# Designing a minibinder for a bacterial nuclear transport factor 2 family protein

The target, a bacterial protein of the nuclear transport factor 2 family, has this sequence: MAAHPARPMPMTTARLQAFADAWNSHDVDVLMSFMAEDCEFLTSAGPDACGARHAGRDAVRAAFADVFKRIRDAHWGGARHVVDGDRGLSQWTLTGFRADGTRVDVDGVDVFTFRDGLITVKDSYLKTRVAPKVD

The starting minibinder, 77 residues long, has this sequence: MRLSPGEREEREERQERLVEIADELADLIIALSFARSKFKKANKGNPNSPETKAVVASFSAAIAAVKAAFKLVRKLP

This is the structural model for those sequences.
Amino acid sequence: MAAHPARPMPMTTARLQAFADAWNSHDVDVLMSFMAEDCEFLTSAGPDACGARHAGRDAVRAAFADVFKRIRDAHWGGARHVVDGDRGLSQWTLTGFRADGTRVDVDGVDVFTFRDGLITVKDSYLKTRVAPKVD
Amino acid sequence: MRLSPGEREEREERQERLVEIADELADLIIALSFARSKFKKANKGNPNSPETKAVVASFSAAIAAVKAAFKLVRKLP
């Protein structure tokens, strides 16, 4: 009477680091190799409390590709990871340039849900940068 | 009823091995995906040559086969 349902397959911080490396490769096909069939991506900005929700592999692939269209030379640096069961997070600094040439340089975090060692939810948050006060 | 302590240990060991196999398959999918990506970048100056397209297609076929195996292993009772 083996464990049924199937024995849990955990995510690892090594695989989360590989996911960060995939973002820095700018190859959406590599990114999708980490994503479950029923994956979701919740963007850091959008019309809803959660940002914008993209559900299913086709929508998620398109939304990942759109990140690279919006931020030239996008780079996620200094990634650090935590995994605890079917949840986890990665913290990083995103740099790059918007279409108007303004610089992106902001800390952020992805909060994850996992299943079978793959990502089912990528829930993204960014710090909000405001202009420094004038001295 | 039918399961002795030894039989339970054997079932648990089988389930552990199946998880290890699935984990290796997931890492193979990722490694193949990175390898395909590196190849495409190294050949971005001639992406449409028949030779370049054949290599990319071979990577894609390998990835699909490993994904199929992964799904089957994860569905085993």

The target's site includes an N-terminal loop carrying R7, M9 and P10, a helical surface running from R15 to F34, and nearby D116, G117 and L118. The binder lays its first helix across this site, with further contacts from its second. All structures and effects on binding described here are computed, and none was measured.

## 1. Positions 16 and 23

What happens when E16D and D23S shorten two side chains in the binder's first helix? The design ranks higher than the start.

Binder E16 lies against target R7, whereas D16 forms a salt bridge with it. Binder S23 gives up the aspartate's salt bridge to target R15 but still hydrogen-bonds to that arginine and touches target M9. Binder R74 loses its contact with that methionine. The new charge pair may outweigh these losses, though neither edit is tested alone. Both enter the working design.

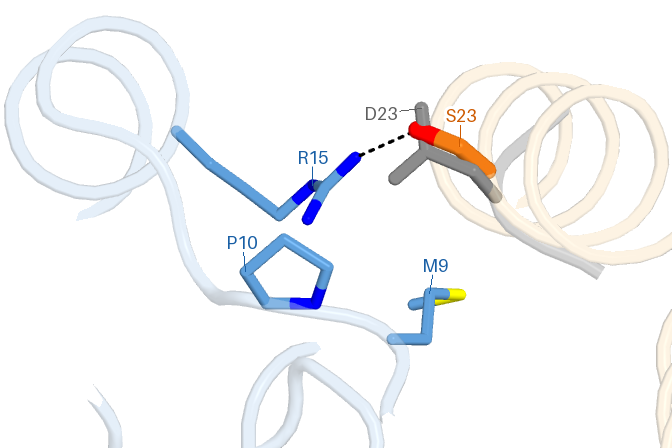
D23S is shown with the old side chain in gray, the new one in orange, and target M9, P10 and R15 in blue. In every panel, a dashed line is a polar contact in that particular model; some don't hold up in repeat predictions, and the text doesn't count them.

## 2. Position 34

How does F34L, farther along the same helix, compare with the working design? It is predicted to be highly damaging.

The binder's phenylalanine spans target D21, A22 and V30, while leucine only grazes V30. Both are hydrophobic, so the patch probably needs the ring's reach and flat face. Phenylalanine stays.

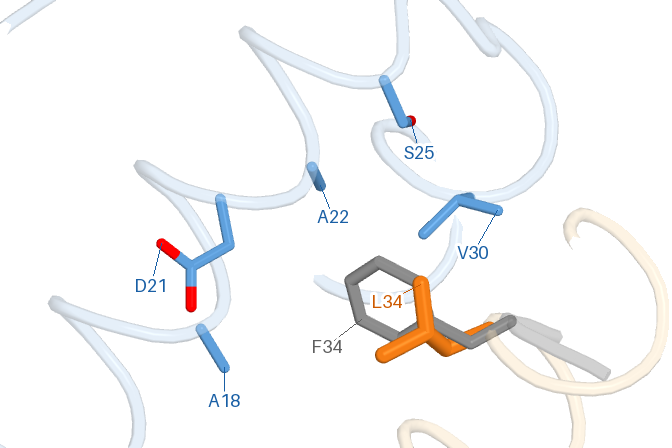
F34L is shown beside target A18, D21, A22, S25 and V30.

## 3. Position 27

What does D27E do by lengthening an acid in the middle of the first helix? The predicted effect is strongly negative.

Binder D27 forms a salt bridge with target R15, but glutamate finds no lasting partner. A new contact between binder R11 and target H4 apparently cannot compensate. The charge is unchanged, which suggests that its exact placement matters. The edit is dropped.

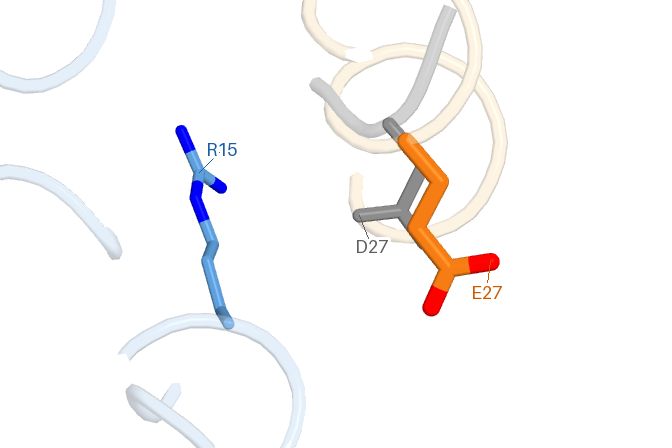
D27E is shown with target R15.

## 4. Positions 34 and 48

What if F34L is combined with N48D, in a loop of the binder? This design ranks far lower, and neither edit is kept.

Leucine rests on target V30 but loses target D21 and A22. Binder position 48 makes no persistent contact with either side chain. Given the result for F34L alone, losing the ring is the likely cause.

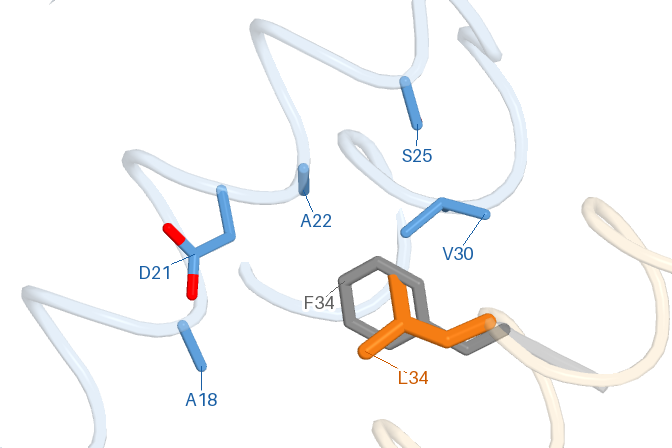
F34L appears among target A18, D21, A22, S25 and V30.

## 5. Position 34

How does the small, branched side chain of F34V fare? It is computed to be unfavorable.

Valine retains only target V30 from the ring's partners, and binder S37 stops packing against target D27. Reduced coverage again seems costly, although the contacts do not explain why valine suffers less than leucine. The working design is unchanged.

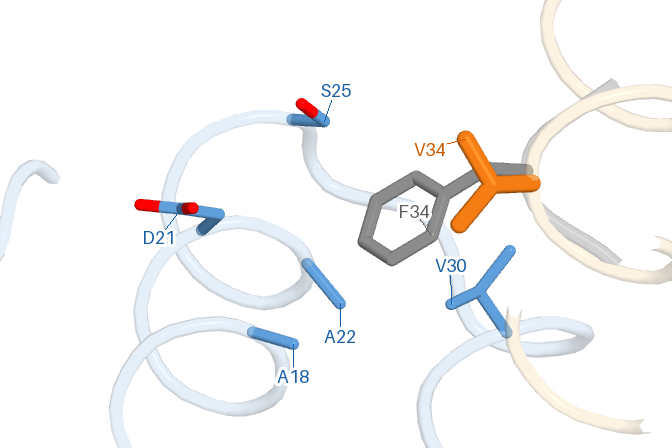
F34V is drawn with target A18, D21, A22, S25 and V30.

## 6. Positions 37 and 67

What follows from S37R in the first helix together with K67E in the second? The pair is predicted to be severely deleterious and is discarded.

Beforehand, binder S37 touches and hydrogen-bonds to target D27, while binder K67 sits near the like charge of target R57. Both edits look complementary in charge, yet the binder can no longer be placed reliably on the target. Arginine may be too bulky for the serine's place, but neither edit can be singled out.

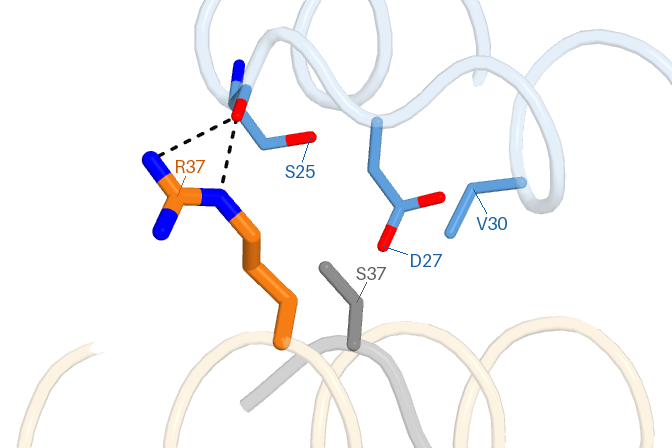
S37R is shown near target S25, D27 and V30.

## 7. Position 19

What comes of V19F, which puts a ring opposite the target's N-terminal loop? It is computed to be very unfavorable.

Binder V19 lies against target R7 and M9. Phenylalanine keeps both and adds target P10, while binder A26 settles against target M9. These contacts do not explain the decline, a reminder that touching more of the target need not improve a design. Valine remains.

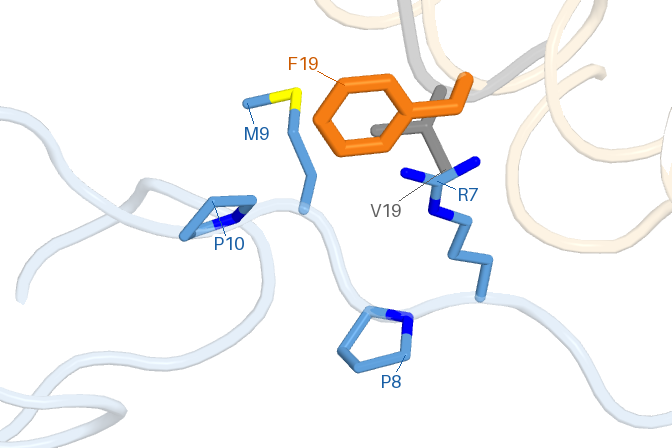
V19F is shown along target R7, P8, M9 and P10.

## 8. Position 33

How does the design respond to S33E in the first helix? It ranks lower, so serine stays.

Glutamate preserves the serine's contact with target V30 and also reaches target S33, and binder A26 gains contact with target M9. One possible cost is that the carboxylate loses some surrounding water without gaining a positive partner.

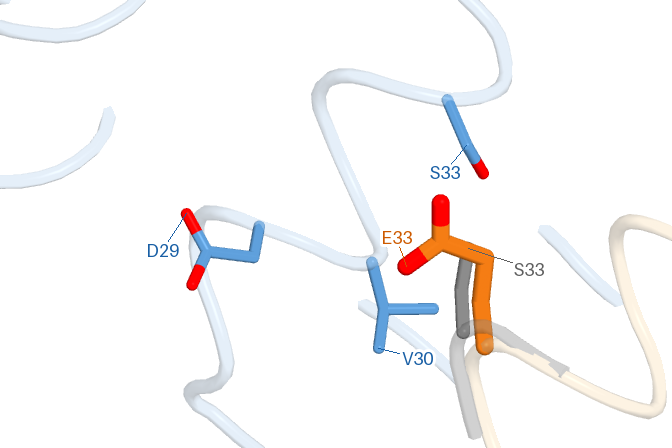
S33E appears beside target D29, V30 and S33.

## 9. Positions 23 and 74

What do S23E and R74K, one in each helix, do together? Their predicted effect is negative, and both are set aside.

Binder E23 still touches target M9 but lacks the serine's hydrogen bond to target R15. Binder K74 reproduces the arginine's hydrogen bond to the backbone of target R7, along with its packing and salt bridge at target D116. Binder A26 again gains contact with target M9. The missing hydrogen bond is a plausible cause, though the edits are not separated.

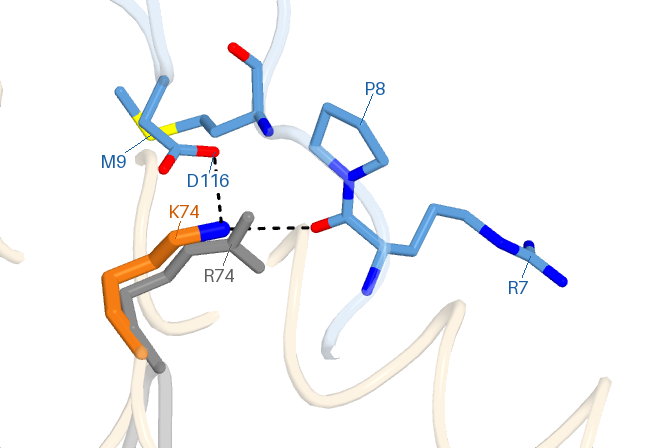
R74K is drawn with target R7, P8, M9 and D116.

## 10. Positions 16 and 36

What happens when D16V and R36S remove two charges from the first helix? The design ranks much lower and is not kept.

In the working design, binder D16 pairs with target R7, and binder R36 just brushes target D29. Valine cannot form a salt bridge, which may contribute, but the new complex is too uncertain for its contacts to be read.

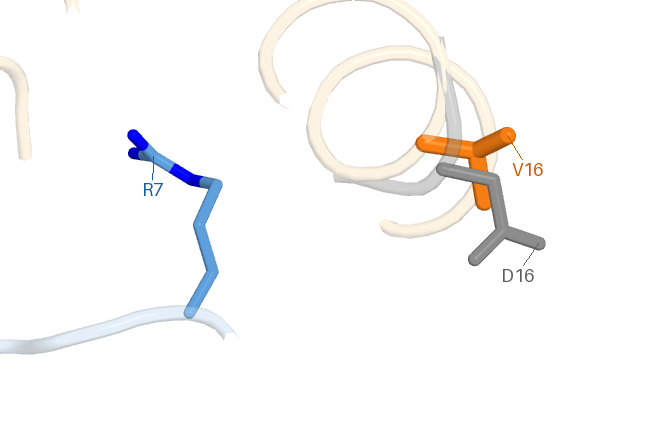
D16V is shown with target R7.

## 11. Positions 12 and 22

How do E12S and A22I affect the first helix's fit? They are predicted to be very damaging, and neither is retained.

Binder E12 only skims target R7, as binder A22 does target M9. After the edits, no dependable arrangement of the complex emerges. Isoleucine might crowd the target's loop, or serine might weaken the binder's helix, but such faint contacts leave the cause open.

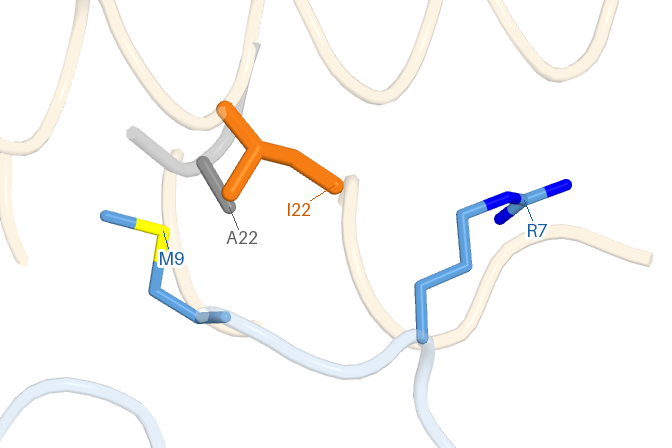
A22I is shown beside target R7 and M9.

## 12. Position 26

What does A26L do by enlarging a side chain midway along the first helix? It is predicted to be beneficial.

Alanine scarcely reaches target M9 and R15. Leucine packs against both, as well as target G117 and L118. Elsewhere, binder F34 gains contact with target F34, and binder R74 regains target M9. Leucine appears to fill a largely nonpolar hollow that alanine leaves open. A26L joins the working design.

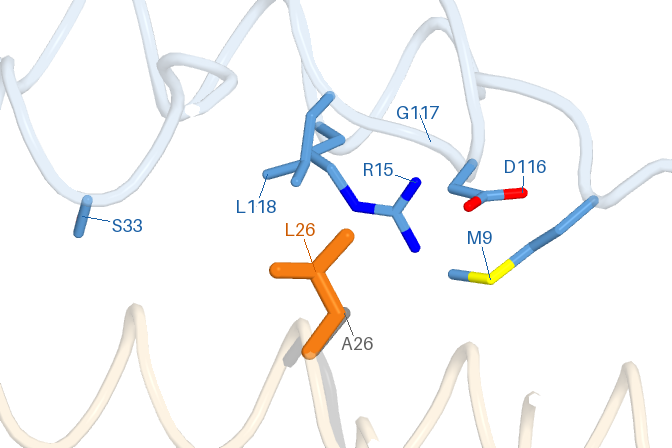
A26L is shown among target M9, R15, S33, D116, G117 and L118.

## 13. Position 26

What about a larger side chain still, with L26Y? This is computed to be unfavorable relative to leucine, which stays.

Tyrosine keeps target M9 and L118, touches target S33 and hydrogen-bonds to its backbone, but loses target R15 and G117. Packing also disappears between binder D16 and target R7, and between the two chains' F34 residues. Binder S23 gains contact with target M9, and binder K67 is no longer close to target R57. On balance, the rigid ring seems to fit the hollow less well.

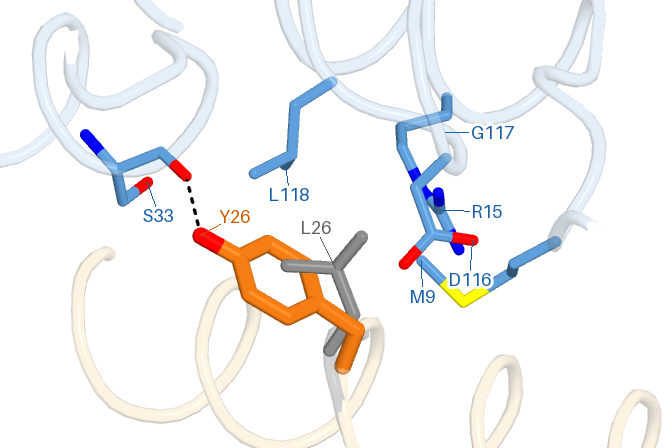
L26Y is drawn with target M9, R15, S33, D116, G117 and L118.

## 14. Positions 27 and 34

How do the flexible, uncharged side chains of D27Q and F34M perform? The pair is predicted to be strongly deleterious and is dropped.

Glutamine loses the salt bridge to target R15 and makes no stable replacement. Methionine touches only target V30, where phenylalanine also covers target A18, D21, A22 and F34. Binder S37 loses its packing against target D27 too. Both edits probably contribute, given the earlier single edits at these positions.

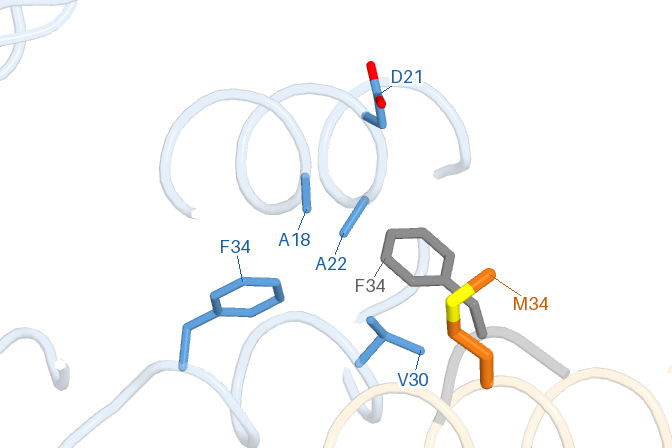
F34M appears with target A18, D21, A22, V30 and F34.

## 15. Position 23

What results when S23Y carries the hydroxyl out on an aromatic ring? The design ranks lower, and serine is retained.

Tyrosine trades the hydrogen bond to target R15 for one to the backbone of target P10, and lies against target M9 and P10. Meanwhile, binder D16, I30 and F34 lose packing against target R7, R15 and A18, respectively. The local gain may come at the expense of how the whole helix sits.

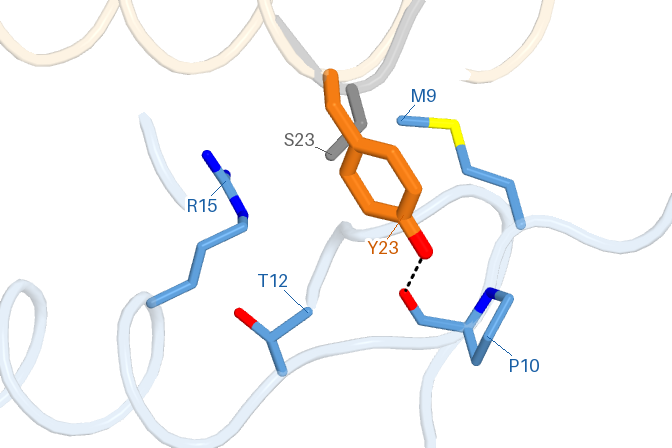
S23Y is shown near target M9, P10, T12 and R15.

## 16. Position 19

What does the extra carbon of V19I bring? It is predicted to be roughly neutral.

Isoleucine touches target R7 and M9 just as valine does, although binder D16 loses its packing against target R7. The similar branched shapes probably serve about equally well, and the working design keeps valine.

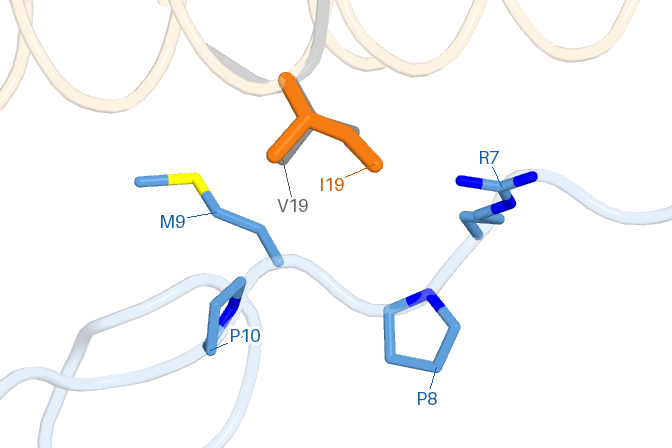
V19I is shown along target R7, P8, M9 and P10.

## What this target wants from a binder

The best design carries E16D, D23S and A26L. It ranks far higher than the start, and its interface is predicted with confidence.

Its sequence is: MRLSPGEREEREERQDRLVEIASELLDLIIALSFARSKFKKANKGNPNSPETKAVVASFSAAIAAVKAAFKLVRKLP

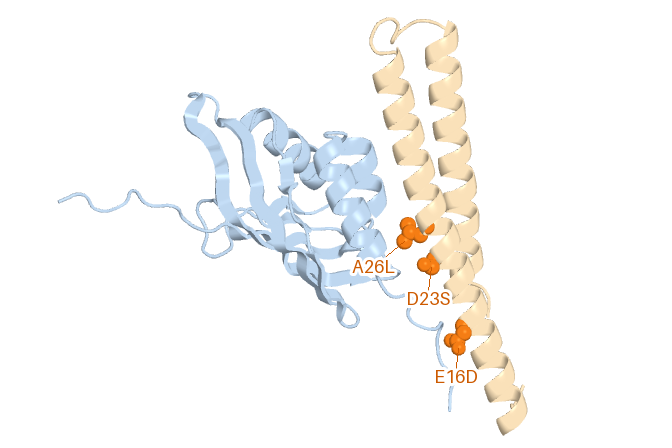
The final complex is shown with the target in pale blue, the binder in pale orange, and the side chains from E16D, D23S and A26L as orange spheres.

The predictions favor a helix with two hydrophobic anchors: leucine at binder position 26, against target M9, R15, G117 and L118, and phenylalanine at binder position 34, across the patch around target A22 and V30. Between them, aspartate is preferred at binder position 27, where it pairs with target R15. Binder D16 and S23, favored as a pair, offer short polar groups to target R7 and R15. Valine or isoleucine suits binder position 19, and serine is preferred to glutamate at 33.

The modelled interface also retains binder I30 against target R15 and F34, and polar links from binder S37, K40 and K41 to target D27, D29 and S25. From the second helix, binder F70 and R74 cover target M9, with the arginine also pairing with target D116. None of these binder residues is edited alone, so their individual importance is unknown.

The predictions argue against replacing the ring at binder position 34 with an aliphatic side chain, lengthening the acid at 27, or putting aromatic bulk at 19, 23 or 26. They favor added size where it fills open space while preserving the neighboring contacts, especially those with target R7 and R15.